Reading a minibinder's interface with a YtkA-like domain

The binder covers a mixed surface on its target, a YtkA-like domain-containing protein from Gloeobacterales. The site takes in a largely nonpolar helix, an aromatic loop, and strands where hydrophobic side chains lie among lysines and arginines.

Target sequence: MKPTQIATALLLSAMLVFPGFAYGKPKHGGQVVAVQGHQFELVVEPEAKGTHLDLFISDPSDKPVTTATVKMQVIGPDGQRTVLPLKYGGGHYTVVLPGAAKGEYKVVTLATVSGKKLNSRFNFNL

The 68-residue minibinder starts as: QSEEEKKLEEFRREVLRSAQQQTANFLAEQAQNGQPVTPAAAAEFLRELRSALEWTYGAERIKALLAQ

A model of the two together, with the target as the first chain:
Amino acid sequence: MKPTQIATALLLSAMLVFPGFAYGKPKHGGQVVAVQGHQFELVVEPEAKGTHLDLFISDPSDKPVTTATVKMQVIGPDGQRTVLPLKYGGGHYTVVLPGAAKGEYKVVTLATVSGKKLNSRFNFNL
Amino acid sequence: QSEEEKKLEEFRREVLRSAQQQTANFLAEQAQNGQPVTPAAAAEFLRELRSALEWTYGAERIKALLAQ
């Protein structure tokens, strides 16, 4: 299958699924995306020593997912990539991104839940 | 079908499912922000999607899948 045919199929199938799709409202003031029945919410809190990245994951029954293995690939404004594991605590997964470079950050999240790989994309600015 | 062929087909379906969800999220985000999907935005999204799939599933597995 050629790359152009793949892109066309993705656009057509996604258009059929999401006319007027509503995300769940943020519960923690972050960005929310749907991931195969789960909801991922990213809260970004810049601080003097680094930026906290807090990820809340809910299952299809709106219950916290506490058993995932979570890591993030973070691409900063200069294009540098950092891969960070997140640890669960206090109802969410968390890590501190070191540094304070201003600009756009792009995040790819990988959460493995009972062998199932769930990934999401987020953007934020510092 | 062999076990190898079944595993390859399952992998293709898993990757497609992930790609479809990420594409749907991208389109929903564009609509929510009142942004048209320009050819440039679509191209950038597709590059980022491929990079994310390669990171998630392995670059060689994704390259092999796309070469078919």
């Amino acid at each position: 299958m050629k790359p152009t045919q793949i892109a066309t199929a993705l656009l057509l199938s996604a258009m059929l699924v999401f006319p007027g799709f509503a995300y769940g409202k943020p519960k923690h003031g972050g960005q929310v995306v749907a991931v195969q029945g789960h909801q991922f919410e990213l809260v970004v809190e810049p601080e003097a020593k680094g930026t906290h990245l807090d990820l809340f994951i809910s299952d299809p029954s709106d219950k916290p997912v506490t058993t995932a293995t979570v890591k993030m690939q973070v691409i900063g404004p200069d294009g540098q990539r950092t891969v960070l594991p997140l640890k669960y605590g206090g109802g969410h997964y968390t890590v501190v991104l070191p540094g304070a470079a201003k600009g756009e950050y792009k995040v790819v999240t990988l959460a493995t839940v009972s062998g199932k790989k769930l990934n999401s994309r987020f953007n934020f600015n510092l | 079908q062999s076990e190898e062929e079944k595993k390859l087909e399952e992998f293709r379906r898993e990757v497609l499912r992930s790609a479809q969800q990420q594409t749907a999220n991208f389109l929903a985000e564009q609509a929510q922000n009142g942004q048209p999907v320009t050819p440039a935005a679509a191209a950038e999204f597709l590059r980022e999607l491929r990079s994310a799939l390669e990171w998630t599933y392995g670059a060689e597995r994704i390259k092999a899948l796309l070469a078919q």

Every structure and every effect on binding here is a computational judgment, not a measurement.

At the start, the binder's first helix runs along the target's helix and loop and reaches the strands. Its second helix lies mainly across the strands. Each design mutates the baseline, meaning the best design so far.

Problem: What is the impact on binding strength of E to R at position 44 with W to Y at position 55?

Solution: Predicted binding strength decreases, so the baseline stays. In the second helix, binder E44 forms a salt bridge with target K106, while binder W55 covers a strand patch made of target K71, M72, Q73, V83, V108 and L110. The mutant cannot be placed reliably. Arginine may repel K106, but the two mutations cannot be judged separately.

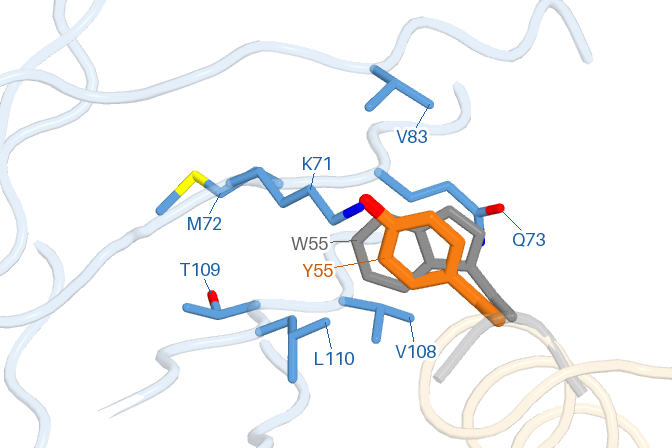
W to Y at position 55 near target Q73, V108 and L110, with the old side chain gray, the new one orange and target residues blue. Each close-up shows one of several predicted models, with close polar atoms joined by dashes; the text goes by what most predictions agree on, which may be fewer bonds.

Problem: Plainly put, does N to Y at position 25 help or harm binding?

Solution: It harms predicted binding and is dropped. Binder N25, in the first helix, hydrogen bonds to the backbone of target A34 and, through its own backbone, to target Y23. With tyrosine, no dependable bound arrangement emerges. A large ring probably fits poorly where a short amide reaches the target's backbone.

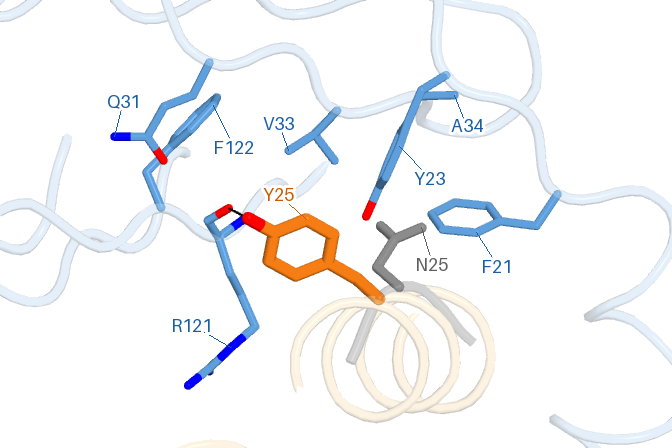
N to Y at position 25, with target Y23, V33 and A34.

Problem: Is W to F at position 55 harmful or helpful?

Solution: Very helpful, by prediction, and this design becomes the baseline. F55 covers the same strand patch as the tryptophan. Nearby, binder S51 gains a hydrogen bond to target Q73, and binder A52 comes against target R121. The smaller ring may let the second helix settle more snugly while still shielding the patch from water.

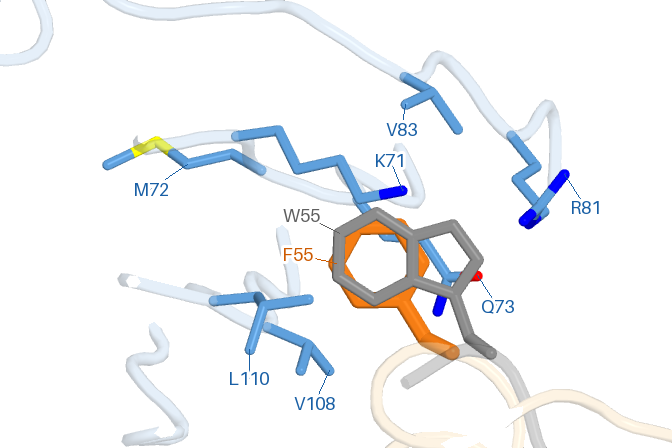
W to F at position 55, with target K71, Q73, V83, V108 and L110.

Problem: Would F to W at position 26 with A to K at position 28 likely compromise the binder's hold?

Solution: Unlikely; the predicted hold stays about the same, and neither is kept. In the first helix, F26 grazes target R121, and W26 adds only a faint touch on target L11. K28 retains alanine's contact with target Y23 and also reaches F21, without evident benefit.

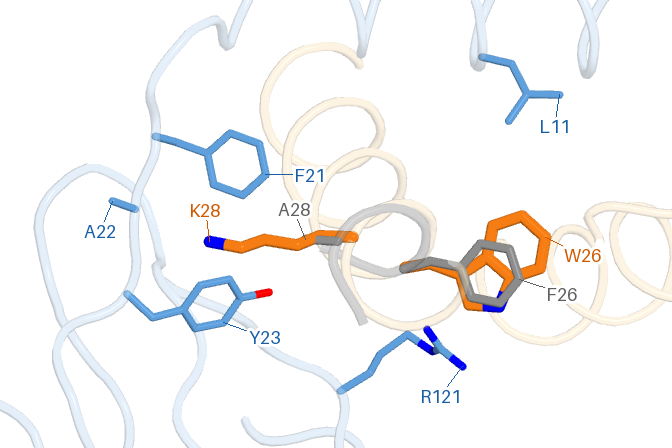
F to W at position 26 and A to K at position 28, with target L11, F21, Y23 and R121.

Problem: How does Q to R at position 21 affect binding strength?

Solution: Computed binding strength falls sharply, and the baseline stands. Binder Q21, in the first helix, rests on target V35 and hydrogen bonds to the backbone of Q36. Arginine merely leans on Q36. Binder R17, Q22 and A24 also lose their respective contacts with target Q36, N119 and F21, suggesting that the long, charged side chain unsettles this stretch of helix.

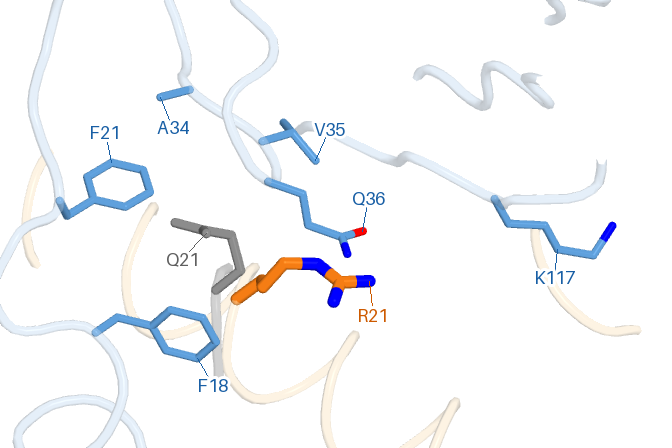
Q to R at position 21, with target A34, V35 and Q36.

Problem: Does A to Q at position 24 help or harm binding?

Solution: Neither, really, in the prediction, so alanine stays. This first-helix residue trades contact with target F18 and F21 for contact with V17, while binder T23 shifts from target A14 to S13. The exchange appears roughly even.

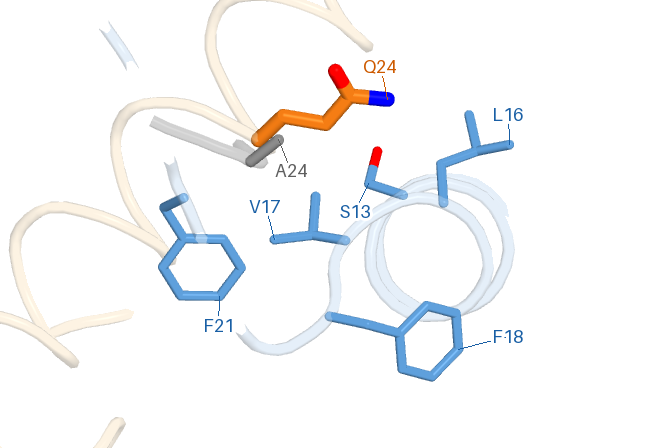
A to Q at position 24, with target V17, F18 and F21.

Problem: Is S to L at position 18 with A to Q at position 52 harmful or helpful?

Solution: It is predicted to be very harmful, and both are discarded. Binder S18, in the first helix, hydrogen bonds to target N119, and binder A52, in the second, sits against target V108 and R121. The mutant's placement is uncertain. A leucine side chain cannot make serine's bond, and glutamine may crowd alanine's space; either could be responsible.

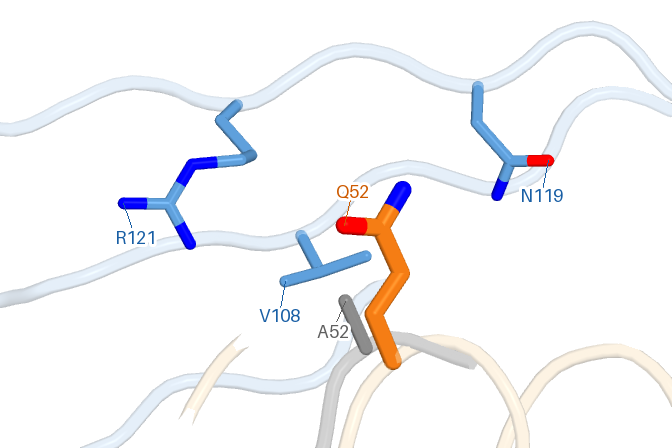
A to Q at position 52, with target V108, N119 and R121.

Problem: Would N to M at position 25 with A to Y at position 52 likely weaken the hold?

Solution: Yes, the modelled hold is far weaker, and the baseline is unchanged. Binder N25 lies against target Y23 and V33 and bonds to the backbone of A34, while binder A52 fits against the strands. No trustworthy complex shows the new contacts. Losing the amide and adding bulk at position 52 are both plausible causes.

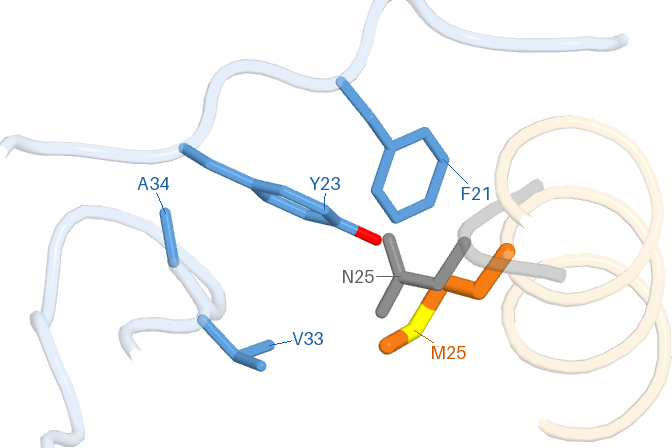
N to M at position 25, with target Y23, V33 and A34.

Problem: What happens to binding strength with A to V at position 42 and S to I at position 51?

Solution: Predicted binding strength increases, and both second-helix mutations join the baseline. A42 has no consistent partner, whereas V42 reaches target L11. I51 gives up serine's hydrogen bond to target Q73 and only brushes Q73 and I75. Binder Q20 also gains packing and a hydrogen bond with target S13. Extra nonpolar contact may help, though neither mutation can claim the gain alone.

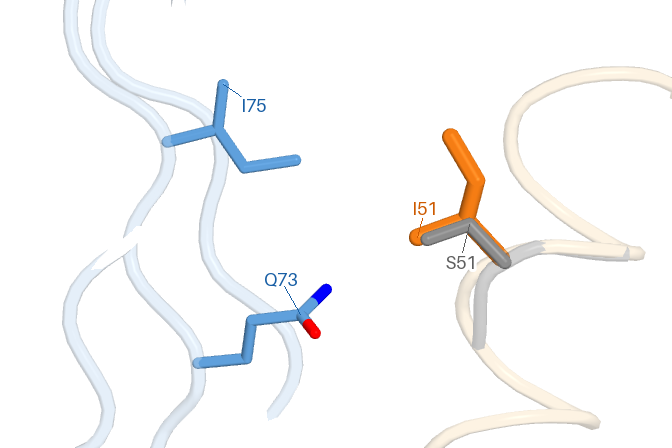
S to I at position 51, with target Q73 and I75.

Problem: In plain terms, does E to K at position 48 with F to Y at position 55 help or harm?

Solution: It greatly harms predicted binding, and neither is kept. Binder E48 forms salt bridges with target K106 and R121, and binder F55 covers the strand patch. The mutant finds no convincing position. Lysine probably meets repulsion, and tyrosine's hydroxyl may be costly to bury. As in the earlier Y55 design, a charge reversal obscures tyrosine's own effect.

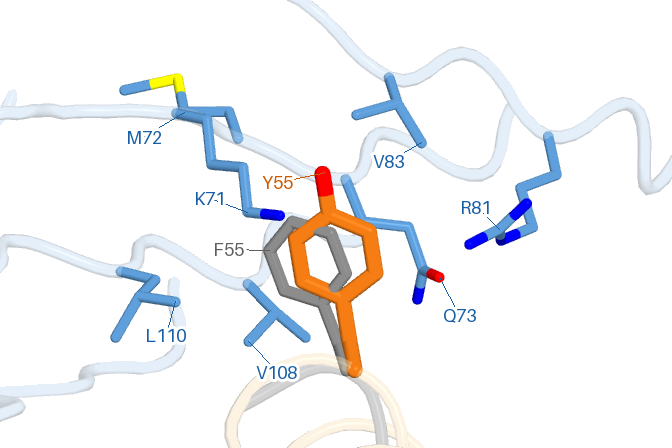
F to Y at position 55, overlaid on the earlier design's pose, with target Q73, V83, V108 and L110.

Problem: Is Q to N at position 22 with F to W at position 26 harmful or helpful?

Solution: Helpful, according to the prediction, and both enter the baseline. In the first helix, N22 keeps glutamine's hydrogen bond to target N119 with a shorter side chain. W26 skims target L11 and R121, where this baseline's F26 makes no lasting contact, and binder N25 gains contact with target V33. Since W26 brings no gain alongside K28, the less flexible amide may matter, but no design isolates it.

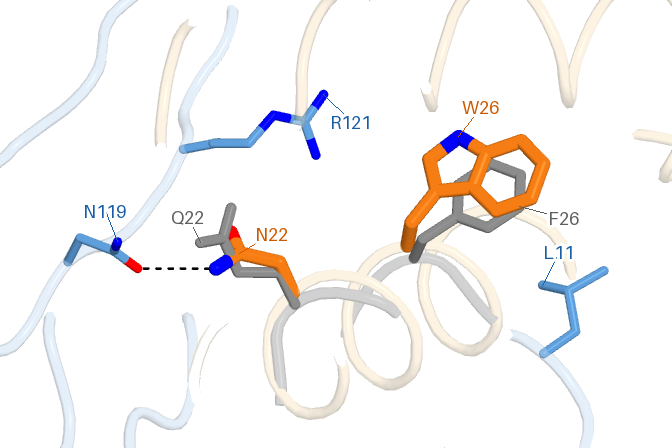
Q to N at position 22 and F to W at position 26, with target L11, N119 and R121.

Problem: Would W to K at position 26 with A to Y at position 52 likely compromise the hold?

Solution: Yes, the expected hold suffers badly, and the baseline stays. The mutant's contacts cannot be read with confidence. Lysine would put a positive charge where W26 skims target R121, and tyrosine would need room where A52 meets target V108 and R121. A larger residue at position 52 again accompanies a large loss, although again with a second mutation.

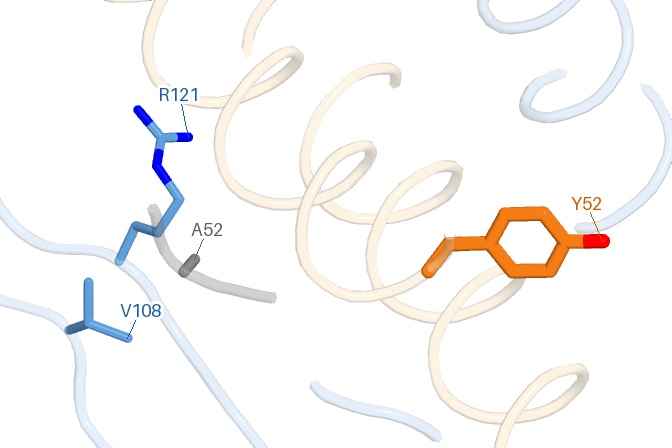
A to Y at position 52, overlaid on the earlier design's pose, with target V108 and R121.

Problem: What is the impact of F to L at position 55 on binding strength?

Solution: Computed binding strength decreases, so F55 remains. Leucine keeps target K71, M72 and L110, adding T109 and a hydrogen bond from its backbone to K71, but loses Q73, V83 and V108. First-helix contacts rearrange too, with some gains but no bond from binder S18 to target N119. A flat ring seems to span this patch better than a branched chain.

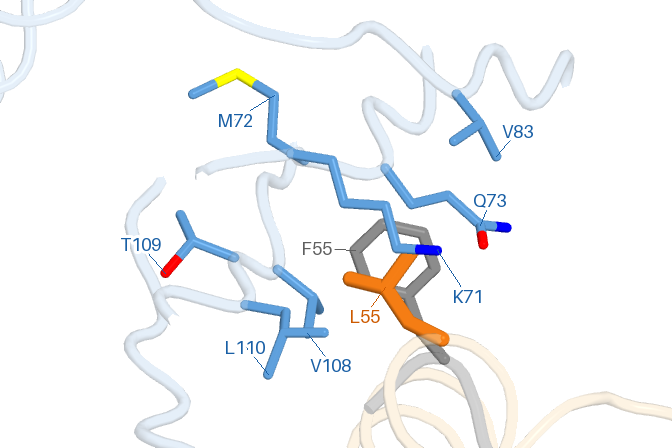
F to L at position 55, with target K71, Q73, V83, V108 and T109.

Problem: Does Q to V at position 32 help or harm binding?

Solution: Neither, really, as modelled, and glutamine stays. This first-helix residue loses its contact with target Y23, while binder V42 regains a touch on target L11 that has lapsed in the baseline. The Q32 contact appears dispensable.

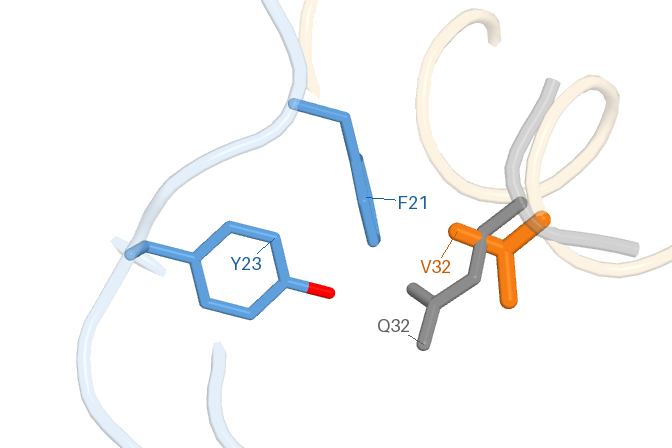
Q to V at position 32, with target F21 and Y23.

Problem: Is Q to N at position 21 with I to P at position 51 harmful or helpful?

Solution: Harmful, by prediction, and both are dropped. N21 preserves the hydrogen bonds to the backbone of target A34 and Q36 but loses glutamine's packing against F18 and V35. P51 loses isoleucine's light touch on target Q73 and I75. Proline also lacks the backbone hydrogen that a helix uses for bonding, so it may distort the second helix.

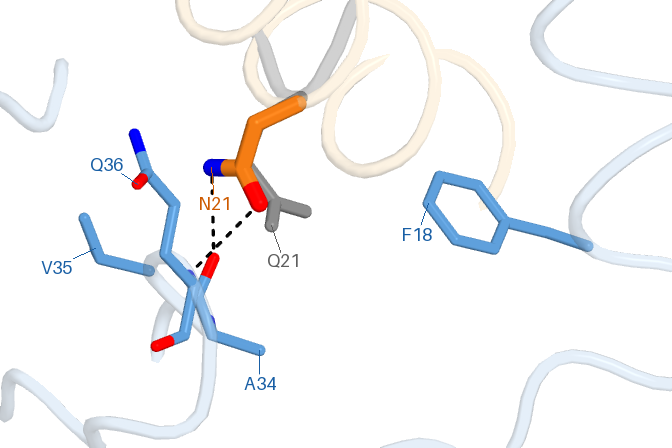
Q to N at position 21, with target F18, A34, V35 and Q36.

Problem: Would Q to M at position 21 with A to Y at position 28 likely loosen the hold?

Solution: Unlikely; the predicted hold is about the same, and the baseline stands. Methionine forfeits glutamine's hydrogen bonds but lies against target F21 and V35. Y28 meets target F18, F21 and Y23, where alanine only grazes F21, and binder N22 gains hydrogen bonding to target R121. These additions may offset the loss.

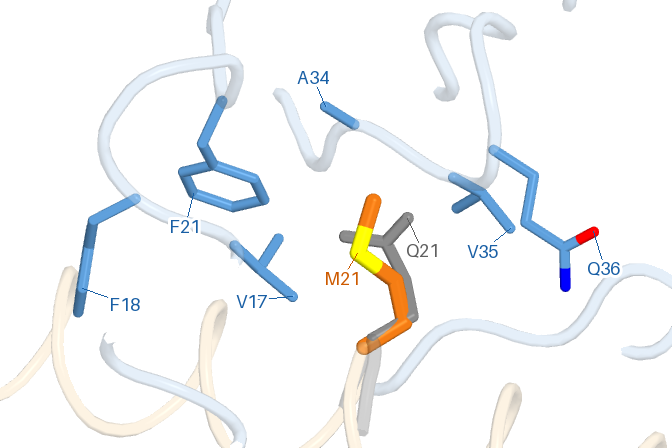
Q to M at position 21, with target F18, F21, V35 and Q36.

Problem: How does Q to N at position 21 with T to I at position 23 affect binding strength?

Solution: Predicted binding strength is essentially unaffected, and neither is adopted. N21 again keeps the backbone bonds and sheds the packing. Binder T23 meets L10, L11 and A14 on the target's helix, whereas I23 meets only L10. Other first-helix contacts shift, mostly as losses, so the contacts do not explain the tie. Tolerance of N21 here hints that proline causes the earlier loss.

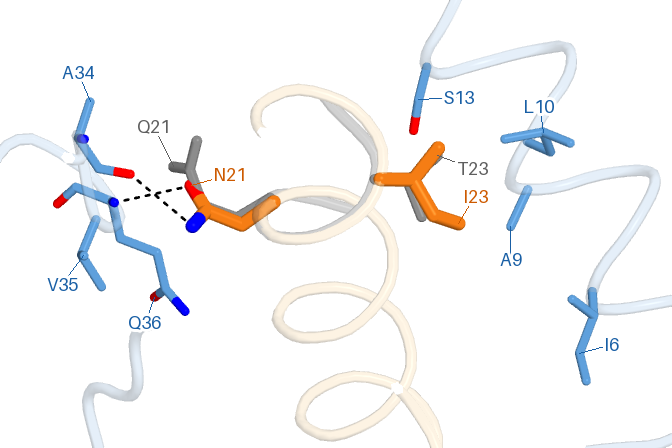
Q to N at position 21 and T to I at position 23, with target L10, S13, A34 and Q36.

Problem: Put simply, does R to V at position 17 help or harm binding?

Solution: Neither, in the prediction, and arginine stays. Both side chains rest against target Q36 from the first helix, so this contact seems to need no charge.

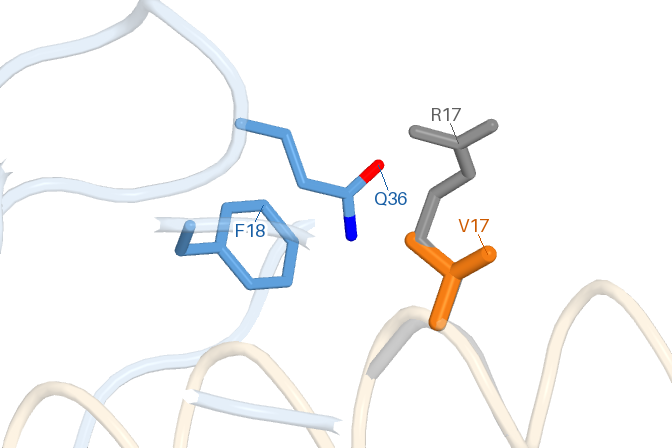
R to V at position 17, with target F18 and Q36.

The best design overall is: QSEEEKKLEEFRREVLRSAQQNTANWLAEQAQNGQPVTPAAVAEFLRELRIALEFTYGAERIKALLAQ

It carries Q to N at position 22, F to W at position 26, A to V at position 42, S to I at position 51 and W to F at position 55. Its interface is modelled with confidence, and it is predicted to bind far better than the starting design.

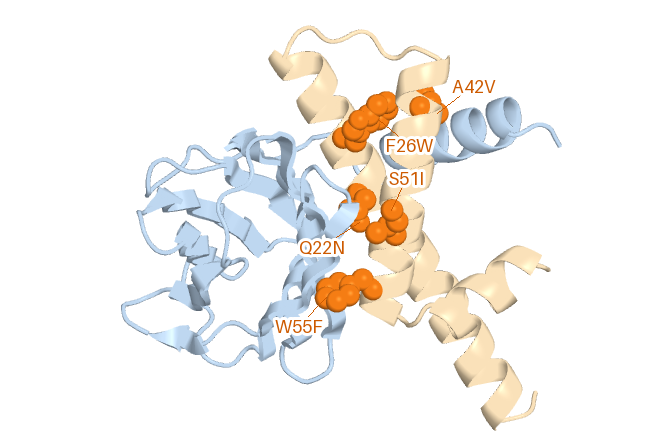
The whole final complex, with the target pale blue, the binder pale orange and side chains that differ from the start as orange spheres.

The predictions most clearly favor phenylalanine at binder position 55, over tryptophan or leucine, on the patch around target V108 and L110. Paired mutations suggest keeping a small residue at binder position 52 and acidic ones at 44 and 48, facing the positive charge of target K106 and R121. Nonpolar V42 and I51 are favored as a pair, as are N22 and W26.

On the first helix, the predictions favor compact polar side chains: binder S18 and N22 bond to target N119, and binder Q21 and N25 to the target's backbone around A34. Position 21 can also take asparagine or methionine in some combinations, and positions 17, 24, 28 and 32 show room for variation. The predictions argue against arginine at 21 and tyrosine at 25 and, less certainly because the mutations come in pairs, against bulk at 52, proline at 51, tyrosine at 55 and positive charges facing target K106 and R121.